Nanobody mutations against a DUF4286 domain-containing protein

The target was a DUF4286 domain-containing protein from unclassified Flavobacteriaceae: MILYNITCNVEAAAEKNWLEWVDPQLQEWSKSENLKSTTLLQLKSNSPSDEVIYALQFHIADPDILQKFLTKEEPLIKEEINKKFGESVLHFSSQLQILKEYQ

Starting nanobody, numbered sequentially along the chain: EVQLLESGGGEVQPGGSLRLSCAASGFTLSSYDMSWYRQAPGKQREWVSHIKEDGSIRYAESVKGRFTISRDNAKNTLYLQMSSLRAEDTAVYYCARIVTSEFLPFRVWGQGTLVTVKP

Backbone model:
């Protein structure tokens, strides 16, 4: 299992529009045959801030499926974020191998 | 030390023009994505425009057609040419170096320069 993670730094002024856009987008993306699921996370903070950190997580079964996602879907996801938000939303992507899940 | 120093702010009449400058030191400006942001009194900071390392440019809808971002690589300086200024453009303008090579992406801020459009 591979976790494709996009960390998003969202300017506070853009946050309402970001959440209104990203929530239905993650629901729609989760229907892809290349994804087992999607998860929206927020980094918890104790203080008001000009920036809020989110993570978009895409669960992918194996490396062959990951390659299809990286070729066909991931560029479109990043393009839509850039087009809609410019640098009100900064993003960094990482690929994590899930070694084990414990109960 | 990475530093960004904005200048060129001031008072202007509606319909007027200003050019903001952002002098960069401690890094090569053309090797990074660079942005302008602004913060009006009592409001949240908002993104205005960027110029990416590859030279691609985008603007917030509120400033399209009125503002032009550019850079001079020889002077290591970023510019924002503002025209057709309106009262709602009154703000402190900040330039920023954008860092997206880290797990938690962030902005490196300048000190800001005040633009006042007199009603």
């Amino acid at each position: 299992m591979i976790l494709y993670n996009i960390t998003c730094n969202v300017e506070a002024a853009a946050e309402k529009n970001w959440l209104e856009w990203v929530d239905p987008q993650l629901q729609e993306w989760s229907k892809s045959e290349n994804l087992k699921s999607t998860t929206l996370l927020q980094l918890k903070s104790n203080s008001p801030s000009d920036e809020v950190i989110y993570a978009l997580q895409f669960h992918i079964a194996d490396p062959d499926i990951l390659q299809k996602f990286l070729t066909k879907e991931e560029p479109l996801i990043k393009e839509e974020i850039n087009k809609k938000f410019g640098e009100s939303v900064l993003h960094f992507s990482s690929q994590l191998q899930i070694l084990k899940e414990y109960q | 030390e990475v530093q960004l120093l904005e200048s060129g702010g001031g008072e202007v009449q509606p319909g007027g023009s200003l050019r903001l400058s952002c002098a960069a030191s401690g890094f090569t400006l053309s090797s990074y994505d660079m942005s302008w942001y602004r913060q009006a009194p009592g409001k949240q900071r908002e993104w205005v425009s960027h110029i990416k390392e590859d030279g691609s440019i985008r603007y917030a809808e509120s400033v399209k057609g009125r503002f032009t971002i550019s850079r001079d690589n020889a002077k290591n300086t970023l510019y924002l040419q503002m025209s057709s200024l309106r009262a709602e453009d009154t703000a402190v303008y900040y330039c920023a170096r954008i860092v997206t090579s880290e797990f938690l992406p962030f902005r490196v801020w300048g000190q800001g320069t005040l633009v006042t459009v007199k009603p």

All structures and binding outcomes here were predicted by computation, and none was measured.

The predicted effect of S35→R + I98→V was that binding got neither stronger nor weaker. In CDR1, arginine lay against target E87 and hydrogen-bonded to its backbone, where serine had only grazed it. In CDR3, the shorter valine kept target L90 but lost E87. Binder R58 gained a salt bridge to E87, while binder Y37 lost its hydrogen bond there. Gains and losses may have cancelled, and the starting design remained the current lead.

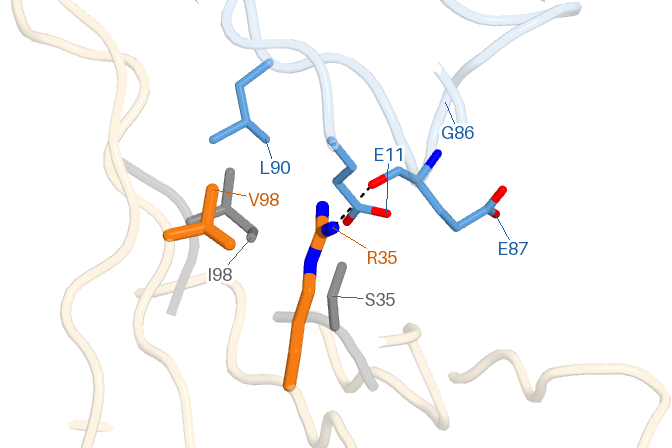
S35→R + I98→V near target E11, G86, E87 and L90, with old side chains gray, new ones orange and target residues blue. The close-ups each come from a single predicted structure, whose polar contacts are dashed; only those that persist from model to model count as bonds in the text.

With S101→L + R107→S, binding would probably be severely compromised. Binder S101 had only brushed target F92, but R107, also in CDR3, had formed salt bridges with target E11 and E51 and hydrogen bonds with N9 and the E87 backbone. The candidate could not be placed reliably, plausibly because serine lacked arginine's reach and charge.

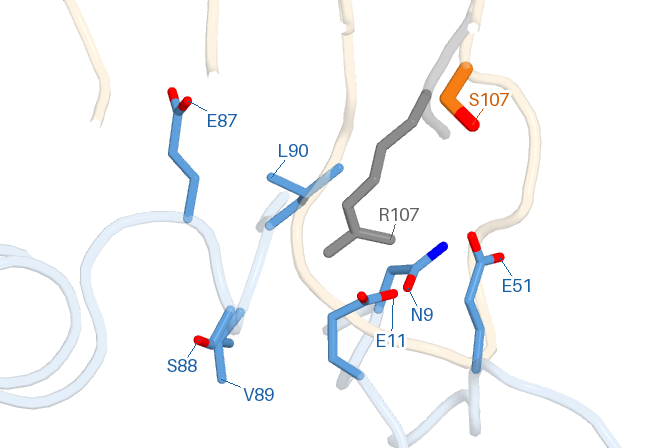
R107→S overlaid on the earlier pose, near target N9, E11, E51 and E87.

Predicted binding went up with F103→G. The CDR3 phenylalanine had rested on target F92, with a backbone hydrogen bond to target T7, whereas glycine hardly met either. Elsewhere, binder T100 settled against F92 and the backbone of binder W47 bonded to target E11, although binder R107 lost its E11 salt bridge. Removing the ring may have let the loop sit better. This became the current lead.

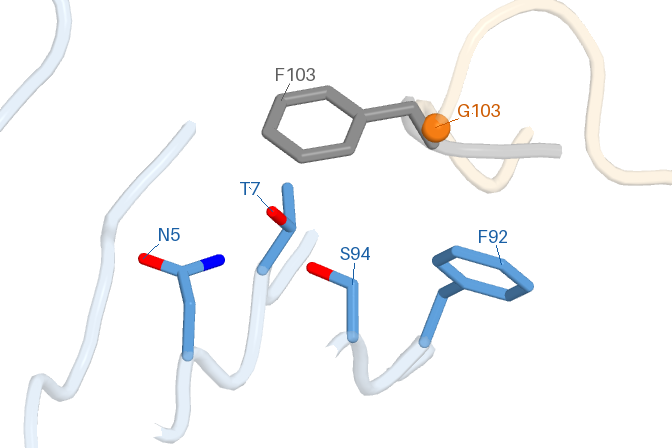
F103→G near target N5, T7, F92 and S94.

The predicted effect of H50→R + R107→N was that binding got much weaker. H50 in CDR2 had leaned on target E87, and binder R107 had paired with target E51. No dependable complex emerged. Losing R107 again looked costly, though the H50 mutation could have contributed.

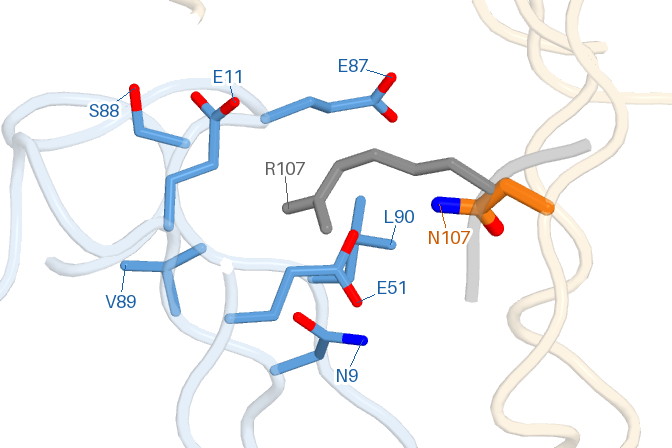
R107→N overlaid on the earlier pose, near target N9, E51, E87 and S88.

If K52→E + T100→V were made, binding would probably be improved. K52 in CDR2 had skimmed target N82 and E87, and glutamate made no lasting contact. Valine kept threonine's place on target F92, with a methyl replacing the hydroxyl, which may have suited the aromatic ring. Binder R58 also traded a salt bridge with target E79 for one with E87, and binder D33 no longer sat near E87's like charge. Neither mutation could be credited alone, and both were carried forward.

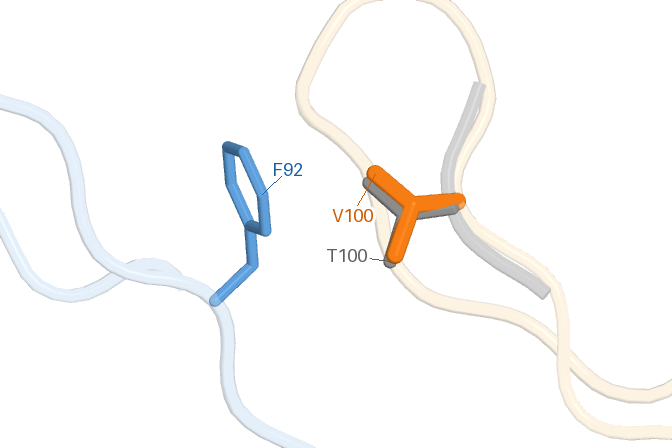
T100→V beside target F92.

Predicted binding went down sharply with L104→S. Both side chains at this CDR3 position made only glancing contact with target T7 and I53, so direct contacts explained little. Binder Y37 lost its packing against target E87, and binder R107 its bond to the target S88 backbone. A hydrophobic residue here may have helped to position the loop.

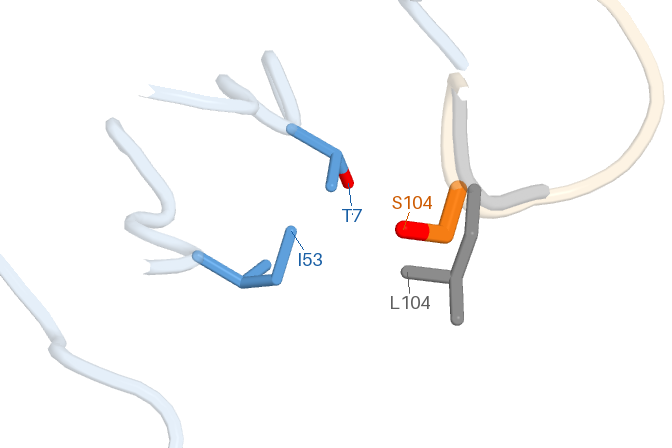
L104→S beside target T7 and I53.

The expected effect of R58→Y + V100→Y was that binding got far weaker. R58 in CDR2 had lain against target N82 and paired with E87, while binder V100 had touched target F92. The candidate's placement was uncertain, and either the lost charge at 58 or the added bulk at 100 could have been responsible.

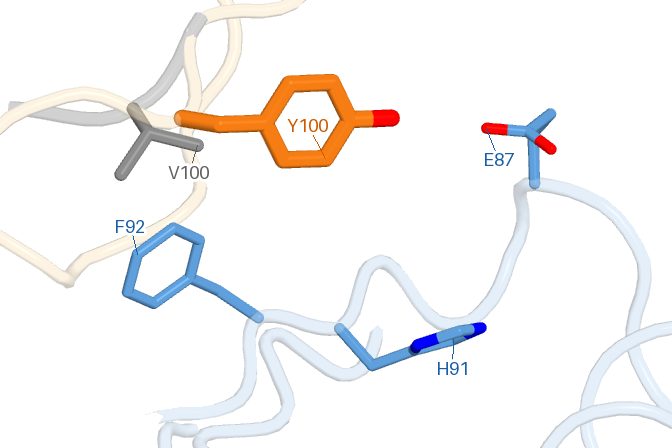
V100→Y near target E87, H91 and F92.

With V100→E + P105→A, binding would probably be badly compromised. The CDR3 proline had nestled against target T7, L90, H91 and F92. Alanine kept the backbone hydrogen bond to target N9 but packed only against L90. Glutamate still touched F92, putting a charge beside a nonpolar ring. Either mutation could have spoiled the fit to this patch.

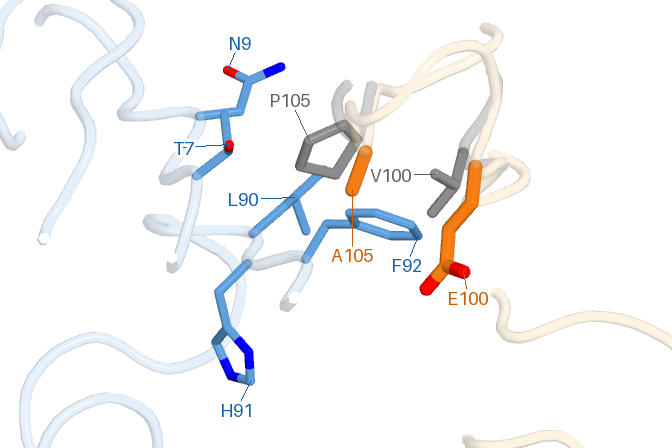
V100→E + P105→A near target T7, N9, L90, H91 and F92.

Modelled binding fell steeply with V100→M + R107→N. No trustworthy arrangement was found. Methionine was longer than the valine that had met target F92, and asparagine could not replace arginine's salt bridge to target E51. The result matched the earlier R107 replacements, each also accompanied by another mutation.

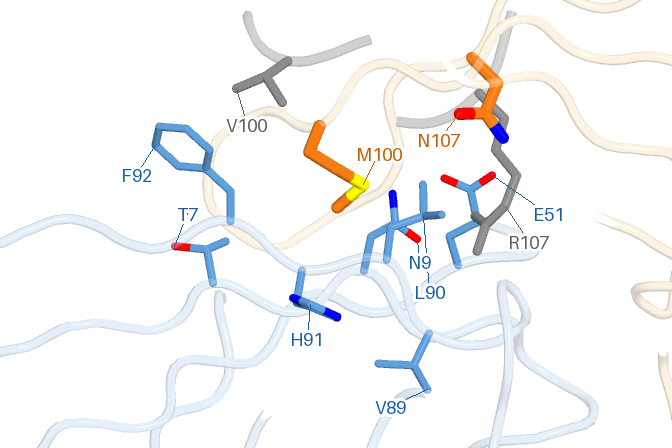
V100→M + R107→N overlaid on the earlier pose, near target N9, E51, L90 and F92.

The computed effect of R58→Y + G103→T was that binding got much weaker. The pair removed the charge facing target E87 and put a branched side chain where glycine had lain close to target T7 and F92. The complex was too uncertain to show which mattered more.

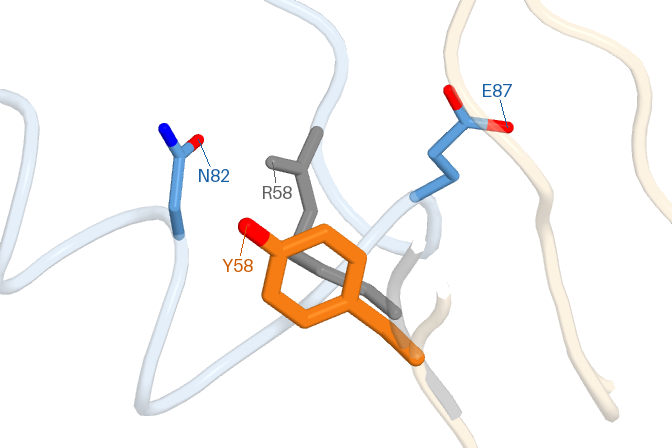
R58→Y near target N82 and E87.

If S101→I + L104→I were made, binding would probably improve. Binder position 101 had no consistent target contact before or after. I104, however, sat against target T7 and I53, which leucine had only brushed. Isoleucine's branching near the backbone may have fitted that surface better, though an indirect effect of I101 remained possible. Both mutations entered the current lead.

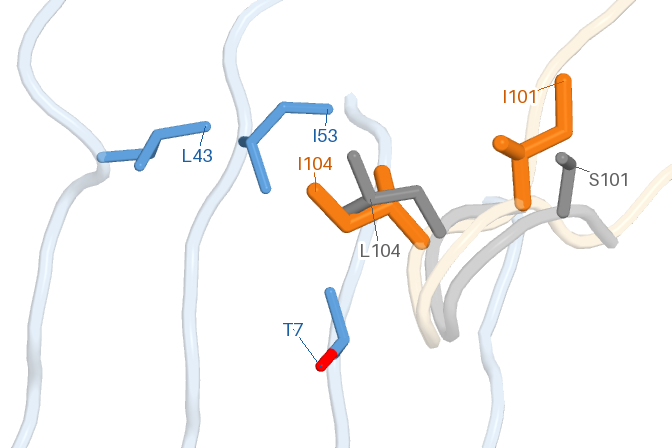
S101→I + L104→I with target T7, L43 and I53.

Computed binding dropped a long way with S35→F + G103→R. Binder S35 had lightly touched target E87, and G103 in the current lead had a backbone hydrogen bond to target T7. The candidate found no convincing position, perhaps because large side chains crowded one or both sites.

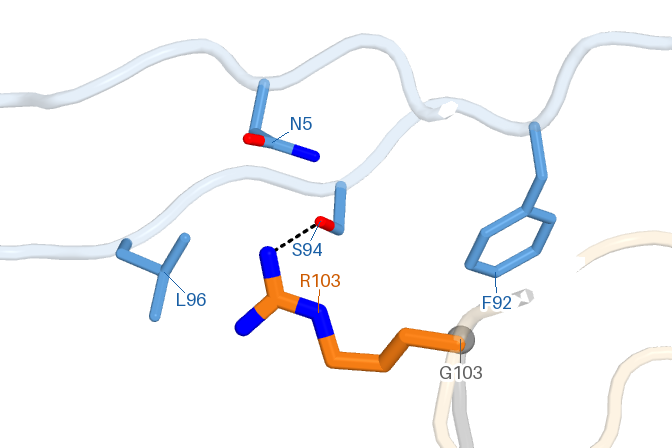
G103→R near target N5, F92, S94 and L96.

The expected effect of G103→M + R107→W was that binding weakened greatly. Binder R107 had hydrogen-bonded to the backbones of target N9, E87 and S88 while pairing with E51, a network that a rigid, neutral tryptophan was unlikely to reproduce. Methionine also took away glycine's flexibility near target T7. Without a reliable complex, both explanations stayed tentative.

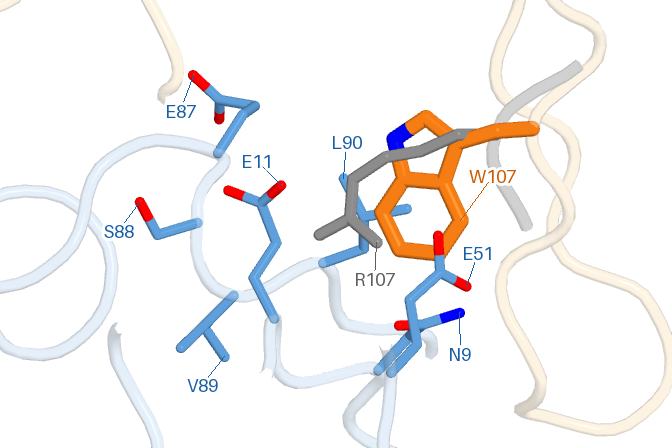
R107→W overlaid on the earlier pose, near target N9, E51, E87 and S88.

With I104→S + P105→S, binding would probably be heavily compromised. Together, isoleucine and proline had covered target T7, I53, L90, H91 and F92. The candidate could not be seated with any certainty, presumably because small polar serines supplied neither that nonpolar surface nor proline's stiffness.

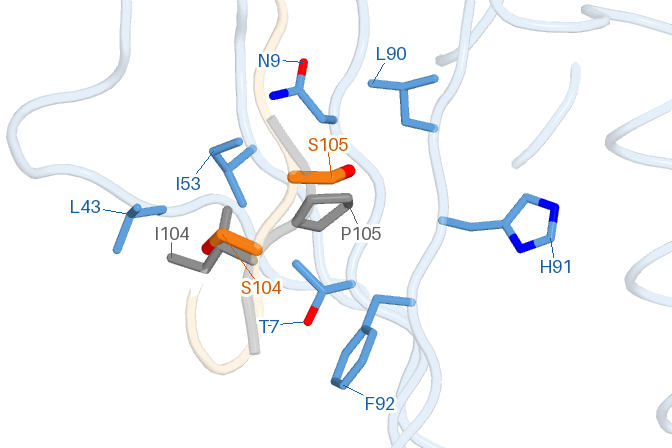
I104→S + P105→S near target T7, I53, L90, H91 and F92.

Predicted binding went far down with P105→N. Asparagine kept the backbone bond to target N9 and the contact with L90, and added a hydrogen bond to the target H91 backbone. It lost proline's packing against T7, H91 and F92, and binder R58 came away from target N82. The new bond apparently could not make up for the ring's fit and rigidity.

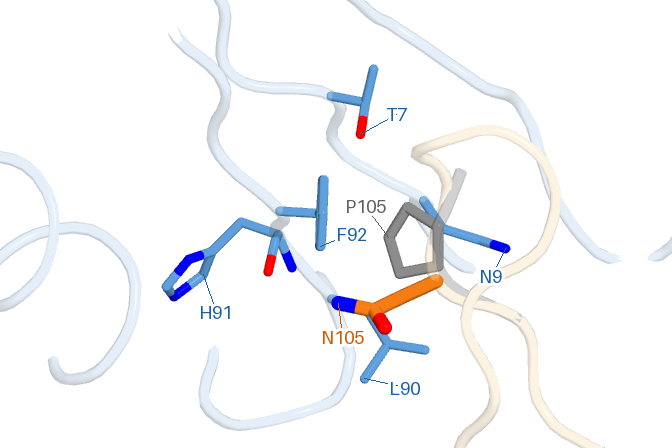
P105→N near target T7, N9, L90, H91 and F92.

The modelled effect of V100→W was that binding got far weaker. Valine had rested against target F92, whereas the tryptophan candidate had no well-defined placement. This single mutation suggested that the site had too little room for a large ring.

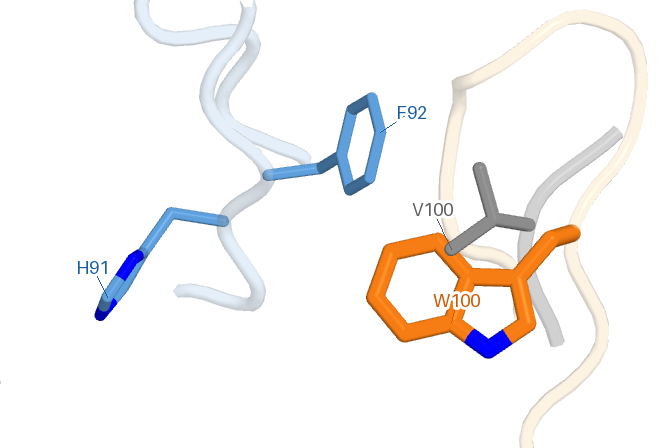
V100→W near target H91 and F92.

The best design carried K52→E + T100→V + S101→I + F103→G + L104→I. Its interface was modelled with confidence, and its predicted binding was far better than that of the start.

Final sequence: EVQLLESGGGEVQPGGSLRLSCAASGFTLSSYDMSWYRQAPGKQREWVSHIEEDGSIRYAESVKGRFTISRDNAKNTLYLQMSSLRAEDTAVYYCARIVVIEGIPFRVWGQGTLVTVKP

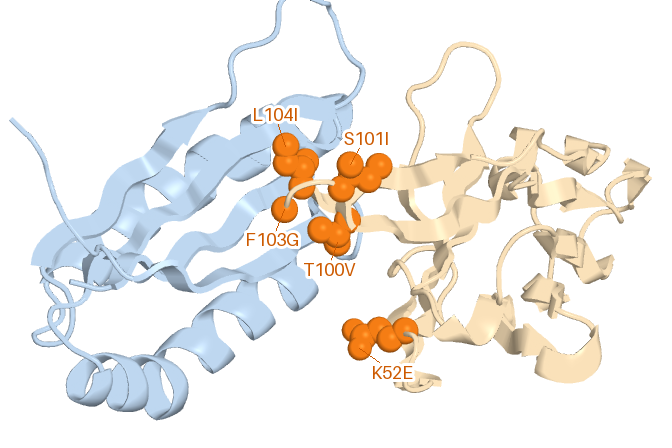
The final complex, with the target pale blue, the binder pale orange and side chains that differ from the start as orange spheres.

Overall, the predictions favored a CDR3 that laid compact nonpolar side chains on the target's strands: valine at 100 against F92, isoleucine at 104 against T7 and I53, and proline at 105 against T7 and L90 to F92. Glycine was preferred to phenylalanine at binder 103. They also favored keeping binder R107 for target E51, N9 and the nearby backbone, and binder R58 for target E87, although neither arginine was mutated alone. Binder Y37, R45, W47 and H50 completed the contacts around the target's acidic E11, E51 and E87.

The clearest things to avoid in the binder were tryptophan at 100, serine at 104 and asparagine at 105, each strongly disfavored by itself. Paired mutations also argued, less directly, against removing either arginine or returning bulk to 103.